Student: The target is the phosphocarrier protein HPr: MYVRQTLLKNASGLHARPASELVARAKGFSSQVLIRNADKPDTQPVNAKSIVRLLSVGLSAGTTVEISADGPDEQEAVTQLITLIDSGFGEE

The starting antibody Fv, numbered sequentially along each chain, is: VH: QVQLVQSGAEVKKPGASVKVSCKGSGYTFTDYFIHWVRQAPGQRLEWIGEIWPGSGVAKYNQKFKGRVTLTVDISASTAYMELSSLRSEDTAVYYCAREEIFIGLDIWGQGTLVTVSS VL: DVVMTQSPLSLPVTPGEPASISCRSSQSIFEFEGYSFLNWYLQKPGQSPQLLIYGASNRFSGVPDRFSGSGSGTDFTLKISRVEAEDVGVYYCMQNEDERITFGQGTKVEIK

Computed backbone of the complex, before any changes:
């Protein structure tokens, strides 16, 4: 299992379009991929490959997110998803 | 124009395999999921699976896991569905469709009739 | 799996009259800011399916405004305000909530 955290800096956080981009990228990996609001440490991670589950978390701008993956491509999965989040999804 | 063009109809004997192609044009092939859906005569649409062209990672309806293989050839902008150990119940029209998240299956291929008969 | 149940399964109509098709899911469909992951498709005779409505109520590009969708939770409806001859075919609802697509049985709309 591979785990990293990053700050959601883009103005909209993980709303519909950024969320769909994250889900699409996550679905491209064989590993299980989970996401959590790290600012709420008692919450369970959810499936990052599910648009429904992802949207239910409510990840707004300024939130620290935790990405975890478990599987054959776990390190690449987490690295690419963190890079996607850090890119800001084309937003300020 | 955005389109998906499938290979032609096939007639197969029980126990054989079939490979259906689906060529995408007019859009960036690697930006969208490709789904496969079939329709037996007089039956509802049945989802077979999906593939992400950029990585080749596929997910299958459990009903077909073990008999179906989804692949892509990025350089040809073409997705493939191979179904093995064919039975008469596999007689259907097989569709490929593009998925845009939040919209769904927005572009469909014309369908490929696969007939399995002895 | 989420089971999608349509009613009626056969709908003979007179051109110019309204039509209504119901779709019920075996479990509640998640809704985000008015968007439910529920789609409607039309398959005209001899053709592949075409998207009509996405997100329960949004008309897809090029779909005439006589088509409308509504509903939430487990109950969804497609309405055709004035049926035209070109509207004949089989209508399907579809969900894609749990990373697995399921379709309703279809509703055959035909001219009586």
């Amino acid at each position: 299992m591979y785990v990293r955290q990053t700050l959601l800096k883009n103005a909209s956080g993980l709303h519909a379009r950024p969320a769909s981009e994250l889900v699409a990228r996550a679905k491209g990996f064989s590993s299980q991929v989970l996401i959590r609001n790290a600012d709420k440490p008692d919450t369970q991670p959810v499936n990052a490959k599910s648009i429904v589950r992802l949207l239910s978390v409510g990840l707004s701008a300024g939130t620290t997110v935790e990405i975890s993956a478990d599987g054959p491509d776990e390190q690449e999965a987490v690295t690419q998803l963190i890079t996607l989040i850090d890119s800001g999804f084309g937003e300020e | 124009q955005v389109q998906l063009v499938q290979s032609g109809a096939e007639v197969k004997k029980p126990g054989a395999s079939v490979k259906v192609s689906c060529k995408g044009s007019g859009y960036t092939f690697t930006d969208y999921f490709i789904h496969w859906v079939r329709q037996a005569p007089g039956q509802r649409l049945e989802w077979i699976g999906e593939i992400w062209p950029g990585s080749g990672v596929a997910k299958y309806n459990q009903k077909f896991k073990g008999r179906v293989t989804l692949t892509v050839d990025i350089s040809a902008s073409t997705a493939y569905m191979e179904l093995s150990s064919l039975r008469s119940e596999d007689t259907a029209v097989y569709y490929c469709a593009r998925e845009e998240i939040f919209i769904g299956l927005d572009i469909w291929g014309q369908g490929t009739l696969v007939t399995v008969s002895s | 799996d989420v089971v999608m149940t349509q009613s009626p399964l056969s709908l003979p109509v007179t051109p110019g009259e309204p039509a209504s098709i119901s779709c019920r899911s075996s479990q509640s469909i998640f809704e985000f800011e008015g968007y439910s992951f529920l789609n409607w498709y039309l398959q005209k005779p001899g053709q592949s399916p075409q998207l009509l409505i996405y997100g329960a109520s949004n008309r897809f590009s090029g779909v005439p405004d006589r088509f409308s969708g509504s509903g939430s939770g487990t109950d969804f409806t497609l309405k055709i305000s004035r049926v035209e001859a070109e509207d004949v075919g089989v209508y399907y609802c579809m969900q894609n909530e749990d990373e697995r697509i399921t379709f309703g049985q279809g509703t055959k709309v035909e001219i009586k």

Tutor: Every structure, gain and loss discussed here is computed rather than measured.

Student: Are heavy V57I and F102H, together, neutral for binding?

Tutor: No, they are predicted to be detrimental. Heavy V57 starts against target G28, and heavy F102 against target A16, I51 and L55. The variant has no reliable pose, but polar histidine may suit that hydrophobic patch poorly.

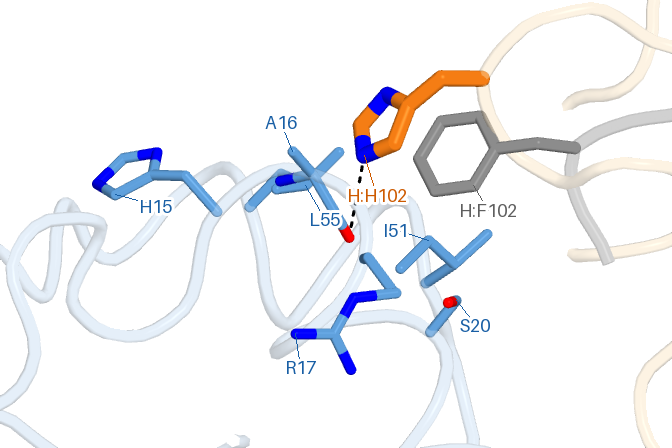
Heavy F102H, with the old side chain gray, the new orange, and target residues including A16, I51 and L55 blue. The close-ups each come from a single predicted structure, whose polar contacts are dashed; the description keeps to bonds found in a majority of the models.

Student: Does binding survive heavy F102I with light F30V and E97Y intact?

Tutor: No, predicted binding weakens, and the new contacts are uncertain. Losing the rings of heavy F102 and light F30, which covers target V52 and S56, may leave gaps. Light E97 also touches target V52, so any change could be responsible.

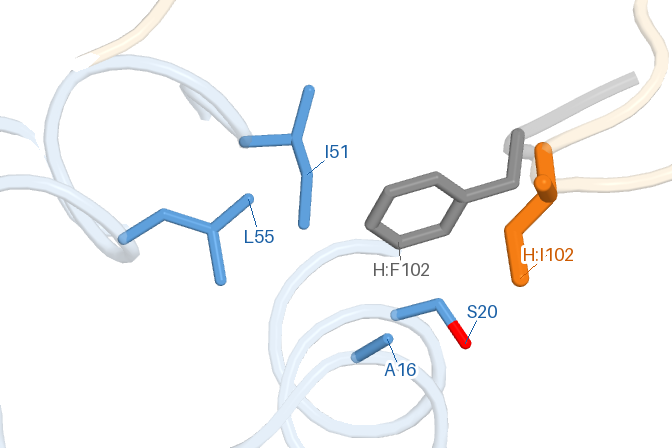
Heavy F102I, overlaid on the earlier pose, with target A16, I51 and L55.

Student: Is binding lower or higher after light I29L and F32Y?

Tutor: Higher, in the prediction, so both changes carry forward. Light Y32 keeps the old ring's contact with target L55, adds A16 and hydrogen-bonds to H15, although light E99 leaves target K49. Light position 29 has no steady contact either way, so the added hydroxyl is the likelier contributor.

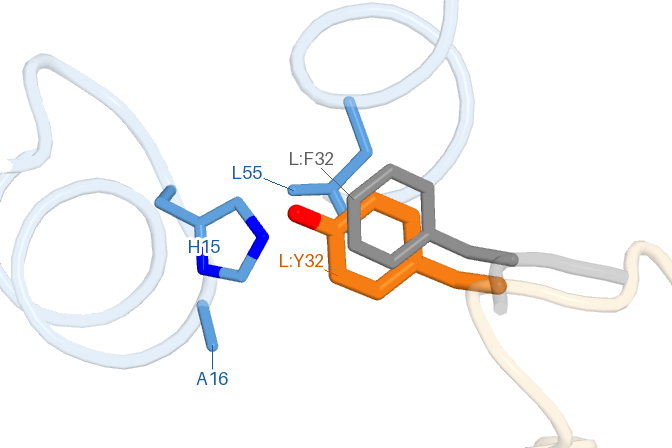
Light F32Y with target H15, A16 and L55.

Student: Does the light F30Y and E33L variant bind less well than the best design so far?

Tutor: Yes, it is predicted to bind less well, and it cannot be placed confidently. Light F30 lies on target V52, L55 and S56, where burying a hydroxyl may be costly. Light E33 only grazes target H15.

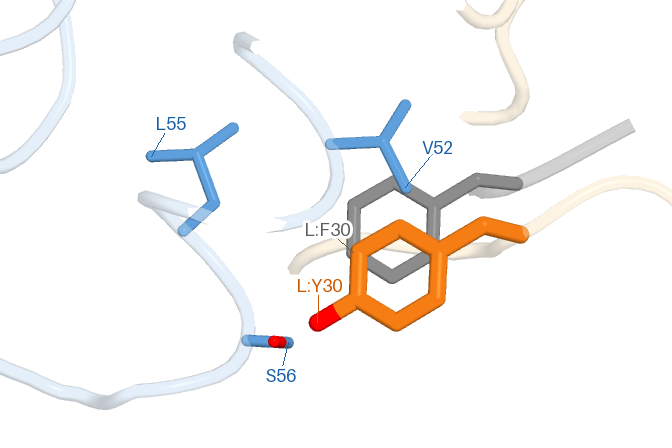
Light F30Y with target V52, L55 and S56.

Student: Is heavy F102Y with light F37Y and E97D an improvement?

Tutor: No, a large predicted regression, with no dependable structure. Both phenylalanines touch target I51, whose side chain offers hydroxyls no partner. Aspartate also shortens the light-chain residue that reaches target V52.

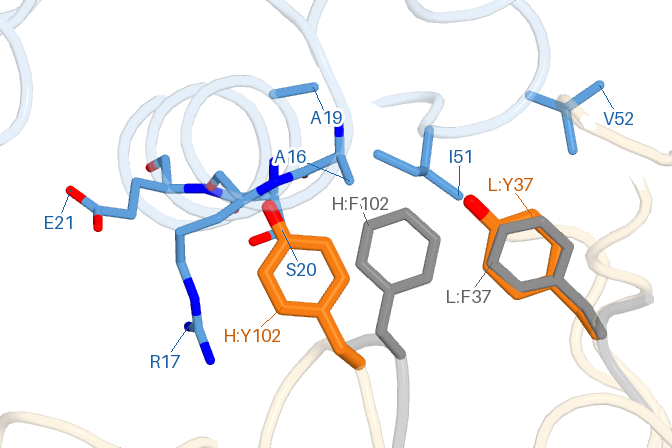
Heavy F102Y and light F37Y, overlaid on the earlier pose, with target S20, I51 and V52.

Student: Are heavy F102M and light E97Q likely to make the binder stickier?

Tutor: Yes, it is expected to be stickier, and both changes stay. Heavy F102 touches target A16, S20, I51 and L55, whereas methionine keeps only I51. Light Q97 meets target V52 as glutamate does. The contacts don't explain the gain, though flexibility or removing a charge might.

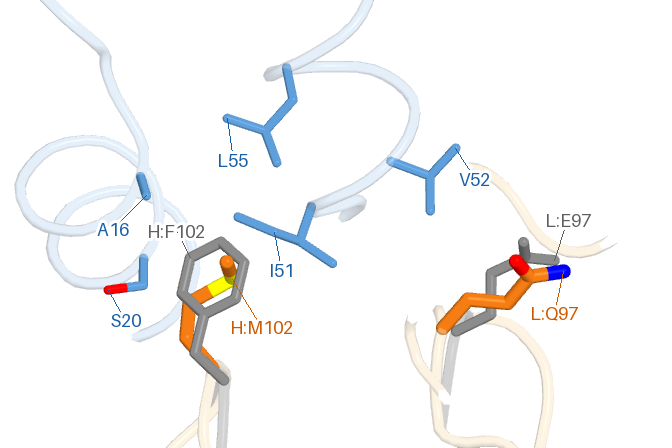
Heavy F102M and light E97Q with target I51, V52 and L55.

Student: Is the combination of heavy F33A, W52F and S55G neutral?

Tutor: No, it brings a large predicted benefit and becomes the best design so far. Heavy position 33 gives up target A24 and K27, and heavy F52 takes them over while keeping tryptophan's contact with target G28. Heavy G55, like the serine, hydrogen-bonds to that glycine's backbone, using its own backbone. Smaller residues may fit together better here, even though heavy V57 and light Q97 lose some packing.

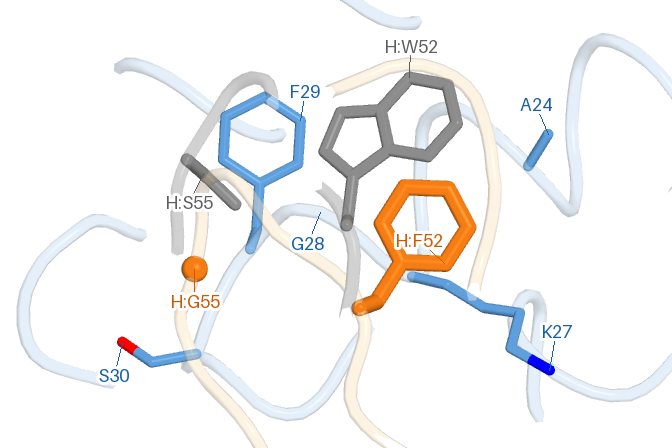
Heavy W52F and S55G with target A24, K27 and G28.

Student: Does binding hold up under heavy M102T and light F30S?

Tutor: No, it is predicted to weaken sharply, and no clear pose emerges. Heavy M102 now covers target I51 and L55, and light F30 covers target V52, L55 and S56. Small polar replacements probably leave this greasy surface uncovered.

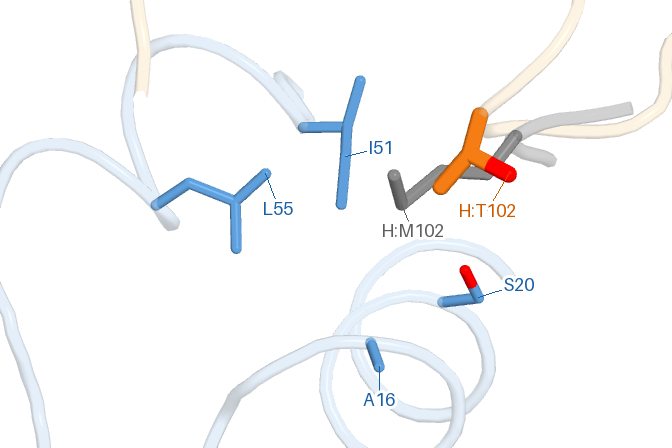
Heavy M102T with target A16, S20, I51 and L55.

Student: Is binding lower or higher with heavy M102Q plus light F37G and Q97S?

Tutor: Much lower, as modelled, and the pose shifts. Heavy Q102 hydrogen-bonds to target S20 and the A16 backbone but loses L55. Light G37 abandons target I51 and V52, and light Y32 loses target H15. The new polar contacts apparently cannot compensate.

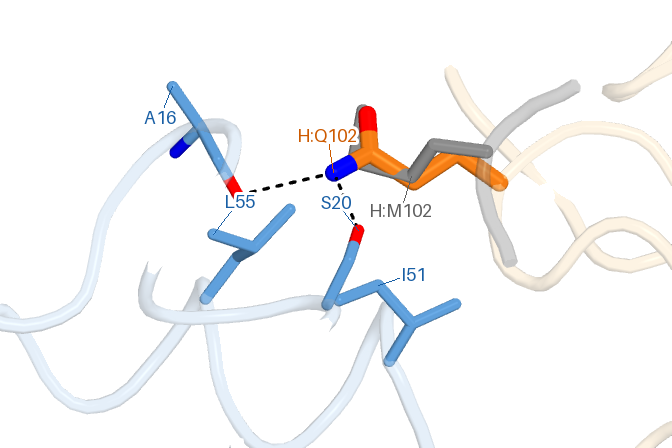
Heavy M102Q with target A16, S20, I51 and L55.

Student: Does heavy G55D with light F30L and D98Y bind less well than the best design so far?

Tutor: Yes, far less well by prediction, with its placement unresolved. Aspartate may disturb heavy G55's backbone approach to target G28, and leucine removes light F30's ring. Bulky tyrosine may also break light D98's hydrogen bond to target S50.

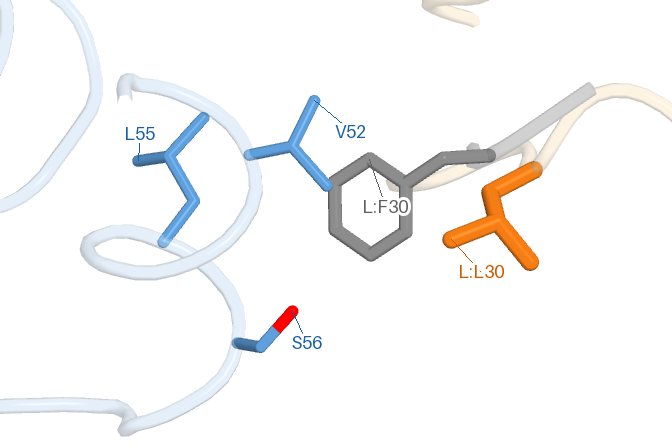
Light F30L, overlaid on the earlier pose, with target V52, L55 and S56.

Student: Does heavy F52Y with light Y32L and D98K improve binding?

Tutor: No, it is a large computed regression, without a trustworthy pose. Leucine cannot reproduce light Y32's hydrogen bond to target H15, lysine reverses the charge beside target S50, and tyrosine adds a hydroxyl to the ring against target A24, K27 and G28. Any could contribute.

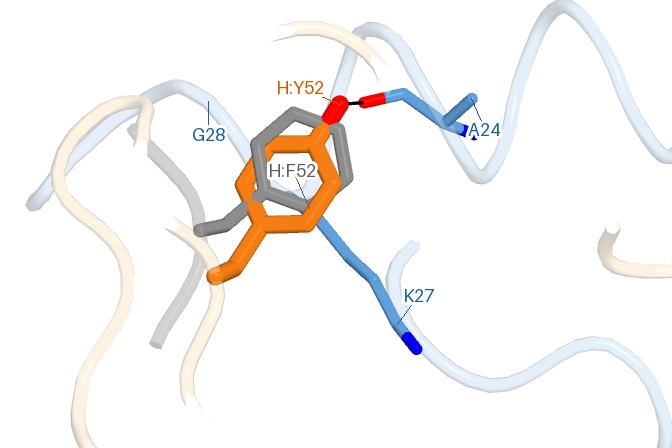
Heavy F52Y with target A24, K27 and G28.

Student: Should heavy G54S with light F30W and F37W make the binder stickier?

Tutor: No, it is predicted to be far less sticky, and it docks differently. The light-chain rings leave the helix around target V52, with light W30 meeting target Q32, L34 and N47, and light W37 meeting target L34. Tryptophans may be too bulky for the original fit. Heavy position 54 loses its faint touch on target G28.

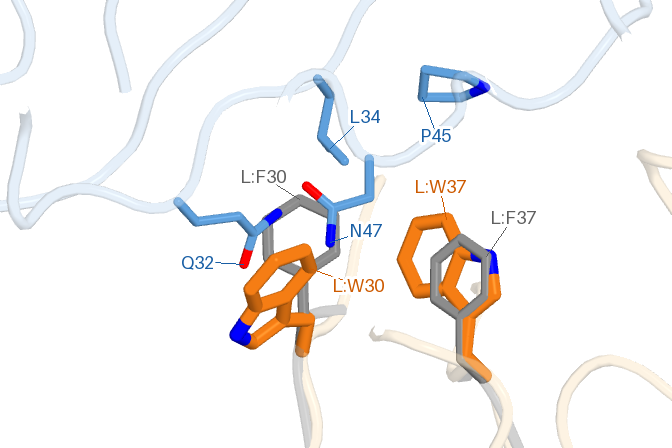
Light F30W and F37W with target Q32, L34 and N47, the old binder overlaid on the new pose.

Student: Does binding survive light Y32F and F37L intact?

Tutor: No, predicted binding falls steeply. Light L37 still reaches target I51 and V52, but light F32 sits on target L55 and S56, away from H15 and A16. Light E33 also loses its hydrogen bond to target H15. This suggests the hydroxyl matters, though leucine may share the blame.

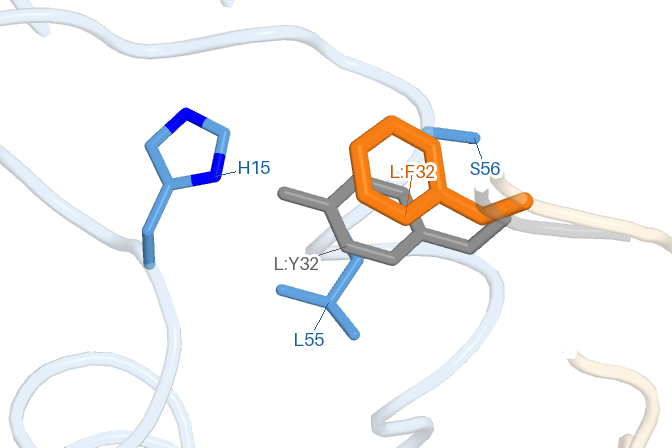
Light Y32F with target H15, L55 and S56, the old binder overlaid on the new pose.

Student: Is binding lower or higher after heavy F52Y and G55Y with light Y32M?

Tutor: Far lower, by prediction. Heavy Y52 keeps target K27 but loses A24 and G28, and light M32 keeps target L55 but loses H15 and A16. Those losses may matter most, since heavy Y55 preserves the backbone bond and adds target F29.

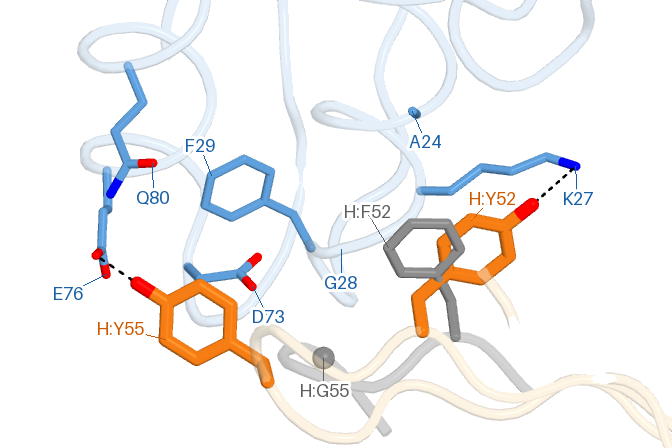
Heavy G55Y and F52Y with target A24, K27, G28 and F29.

Student: Are heavy F52W and light D98S neutral together?

Tutor: No, they are modelled as detrimental. Tryptophan touches the same target residues as phenylalanine, but light S98 loses target S50 and V52. That is the likelier cost, despite a new salt bridge from heavy E99 to target K27.

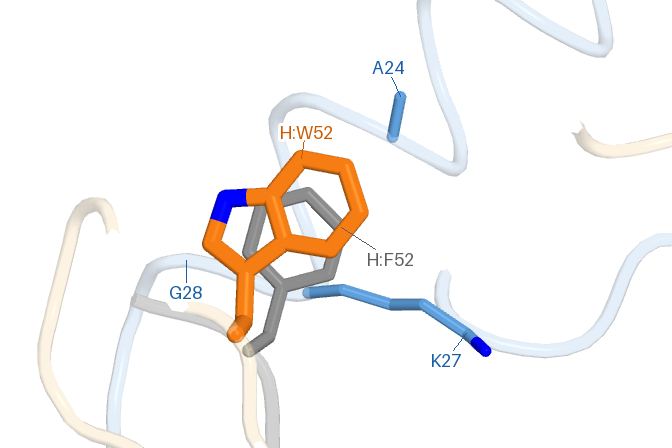
Heavy F52W with target A24, K27 and G28.

Student: Does heavy I101H with light Y32F bind less well than the best design so far?

Tutor: Yes, less well in the prediction. Heavy I101 nestles among target S20, V23, A24 and I51, while histidine meets the more polar R17, S20 and E21, hydrogen-bonding to S20. Light F32 touches target H15 without a hydrogen bond. Either change could cost binding.

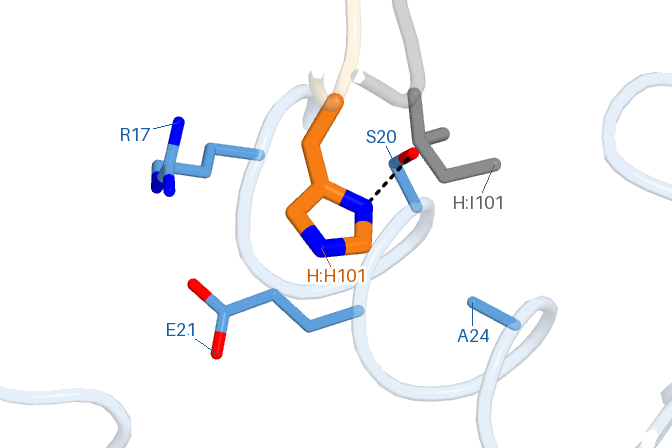
Heavy I101H with target R17, S20 and E21, the old binder overlaid on the new pose.

Student: Is heavy I101P with light D98F an improvement?

Tutor: No, a large predicted regression, and its contacts are unknown. Proline may distort the heavy-chain loop that reaches target V23 and I51, and phenylalanine's side chain cannot hydrogen-bond to target S50.

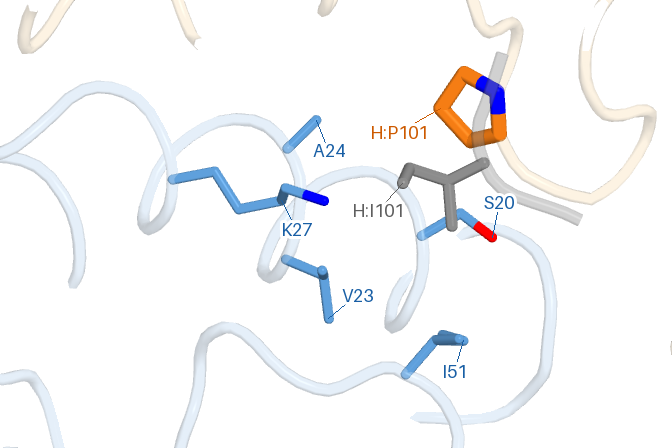
Heavy I101P, overlaid on the earlier pose, with target S20, V23, A24 and I51.

Student: Are heavy I101T and light Y32E likely to make the binder stickier?

Tutor: No, it is expected to be much less sticky. Heavy T101 retains only target S20. Light E32 hydrogen-bonds to target H15 but loses the ring's packing on H15, A16 and L55. Both changes shed hydrophobic contact, which probably explains the drop.

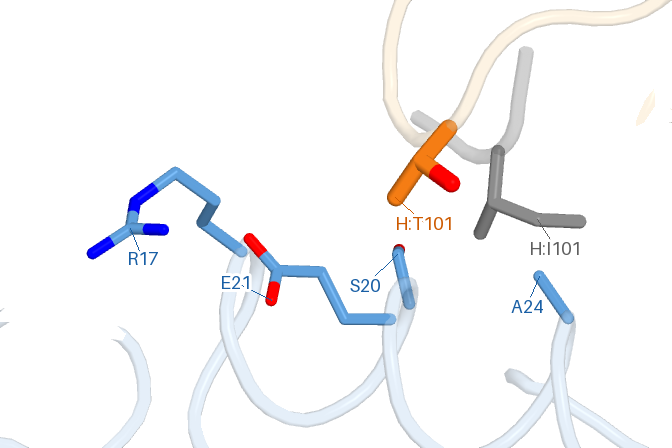
Heavy I101T with target S20 and A24, the old binder overlaid on the new pose.

Student: Which design is best overall?

Tutor: The one carrying heavy F33A, W52F, S55G and F102M with light I29L, F32Y and E97Q. It has a confidently modelled interface and is predicted to bind far better than the start: VH: QVQLVQSGAEVKKPGASVKVSCKGSGYTFTDYAIHWVRQAPGQRLEWIGEIFPGGGVAKYNQKFKGRVTLTVDISASTAYMELSSLRSEDTAVYYCAREEIMIGLDIWGQGTLVTVSS VL: DVVMTQSPLSLPVTPGEPASISCRSSQSLFEYEGYSFLNWYLQKPGQSPQLLIYGASNRFSGVPDRFSGSGSGTDFTLKISRVEAEDVGVYYCMQNQDERITFGQGTKVEIK

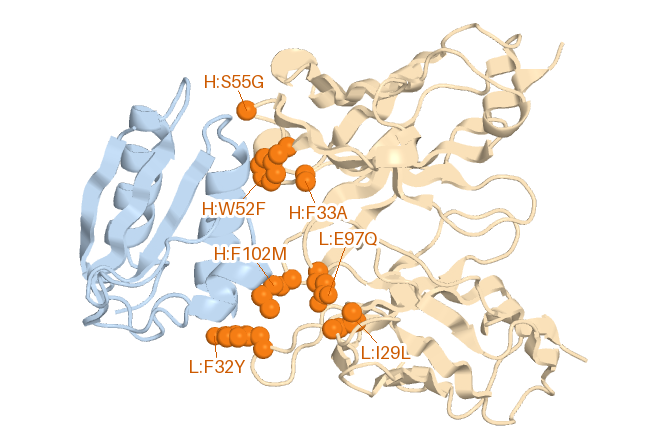
The final complex, with the target pale blue, the binder pale orange and the changed side chains as orange spheres.

Student: What does this target want from a binder?

Tutor: The predictions favor hydrophobic cover over target I51, V52 and L55, supplied by heavy I101 and M102 and light F30 and F37. Around that patch they favor hydrogen bonds, from light Y32 and E33 to target H15 and from light D98 to target S50. Tyrosine seems to suit light position 32 because it both packs and bonds.

Near target A24, K27 and G28, they favor heavy F52 with small neighbours, heavy A33 and G55, while heavy E50 forms a salt bridge with target K27.

They disfavor variants that make the hydrophobic residues polar, resize the rings at light 30 and 37, or give up the hydrogen bonds to target H15 and S50. Since every variant combines changes, each preference at a single position remains an inference.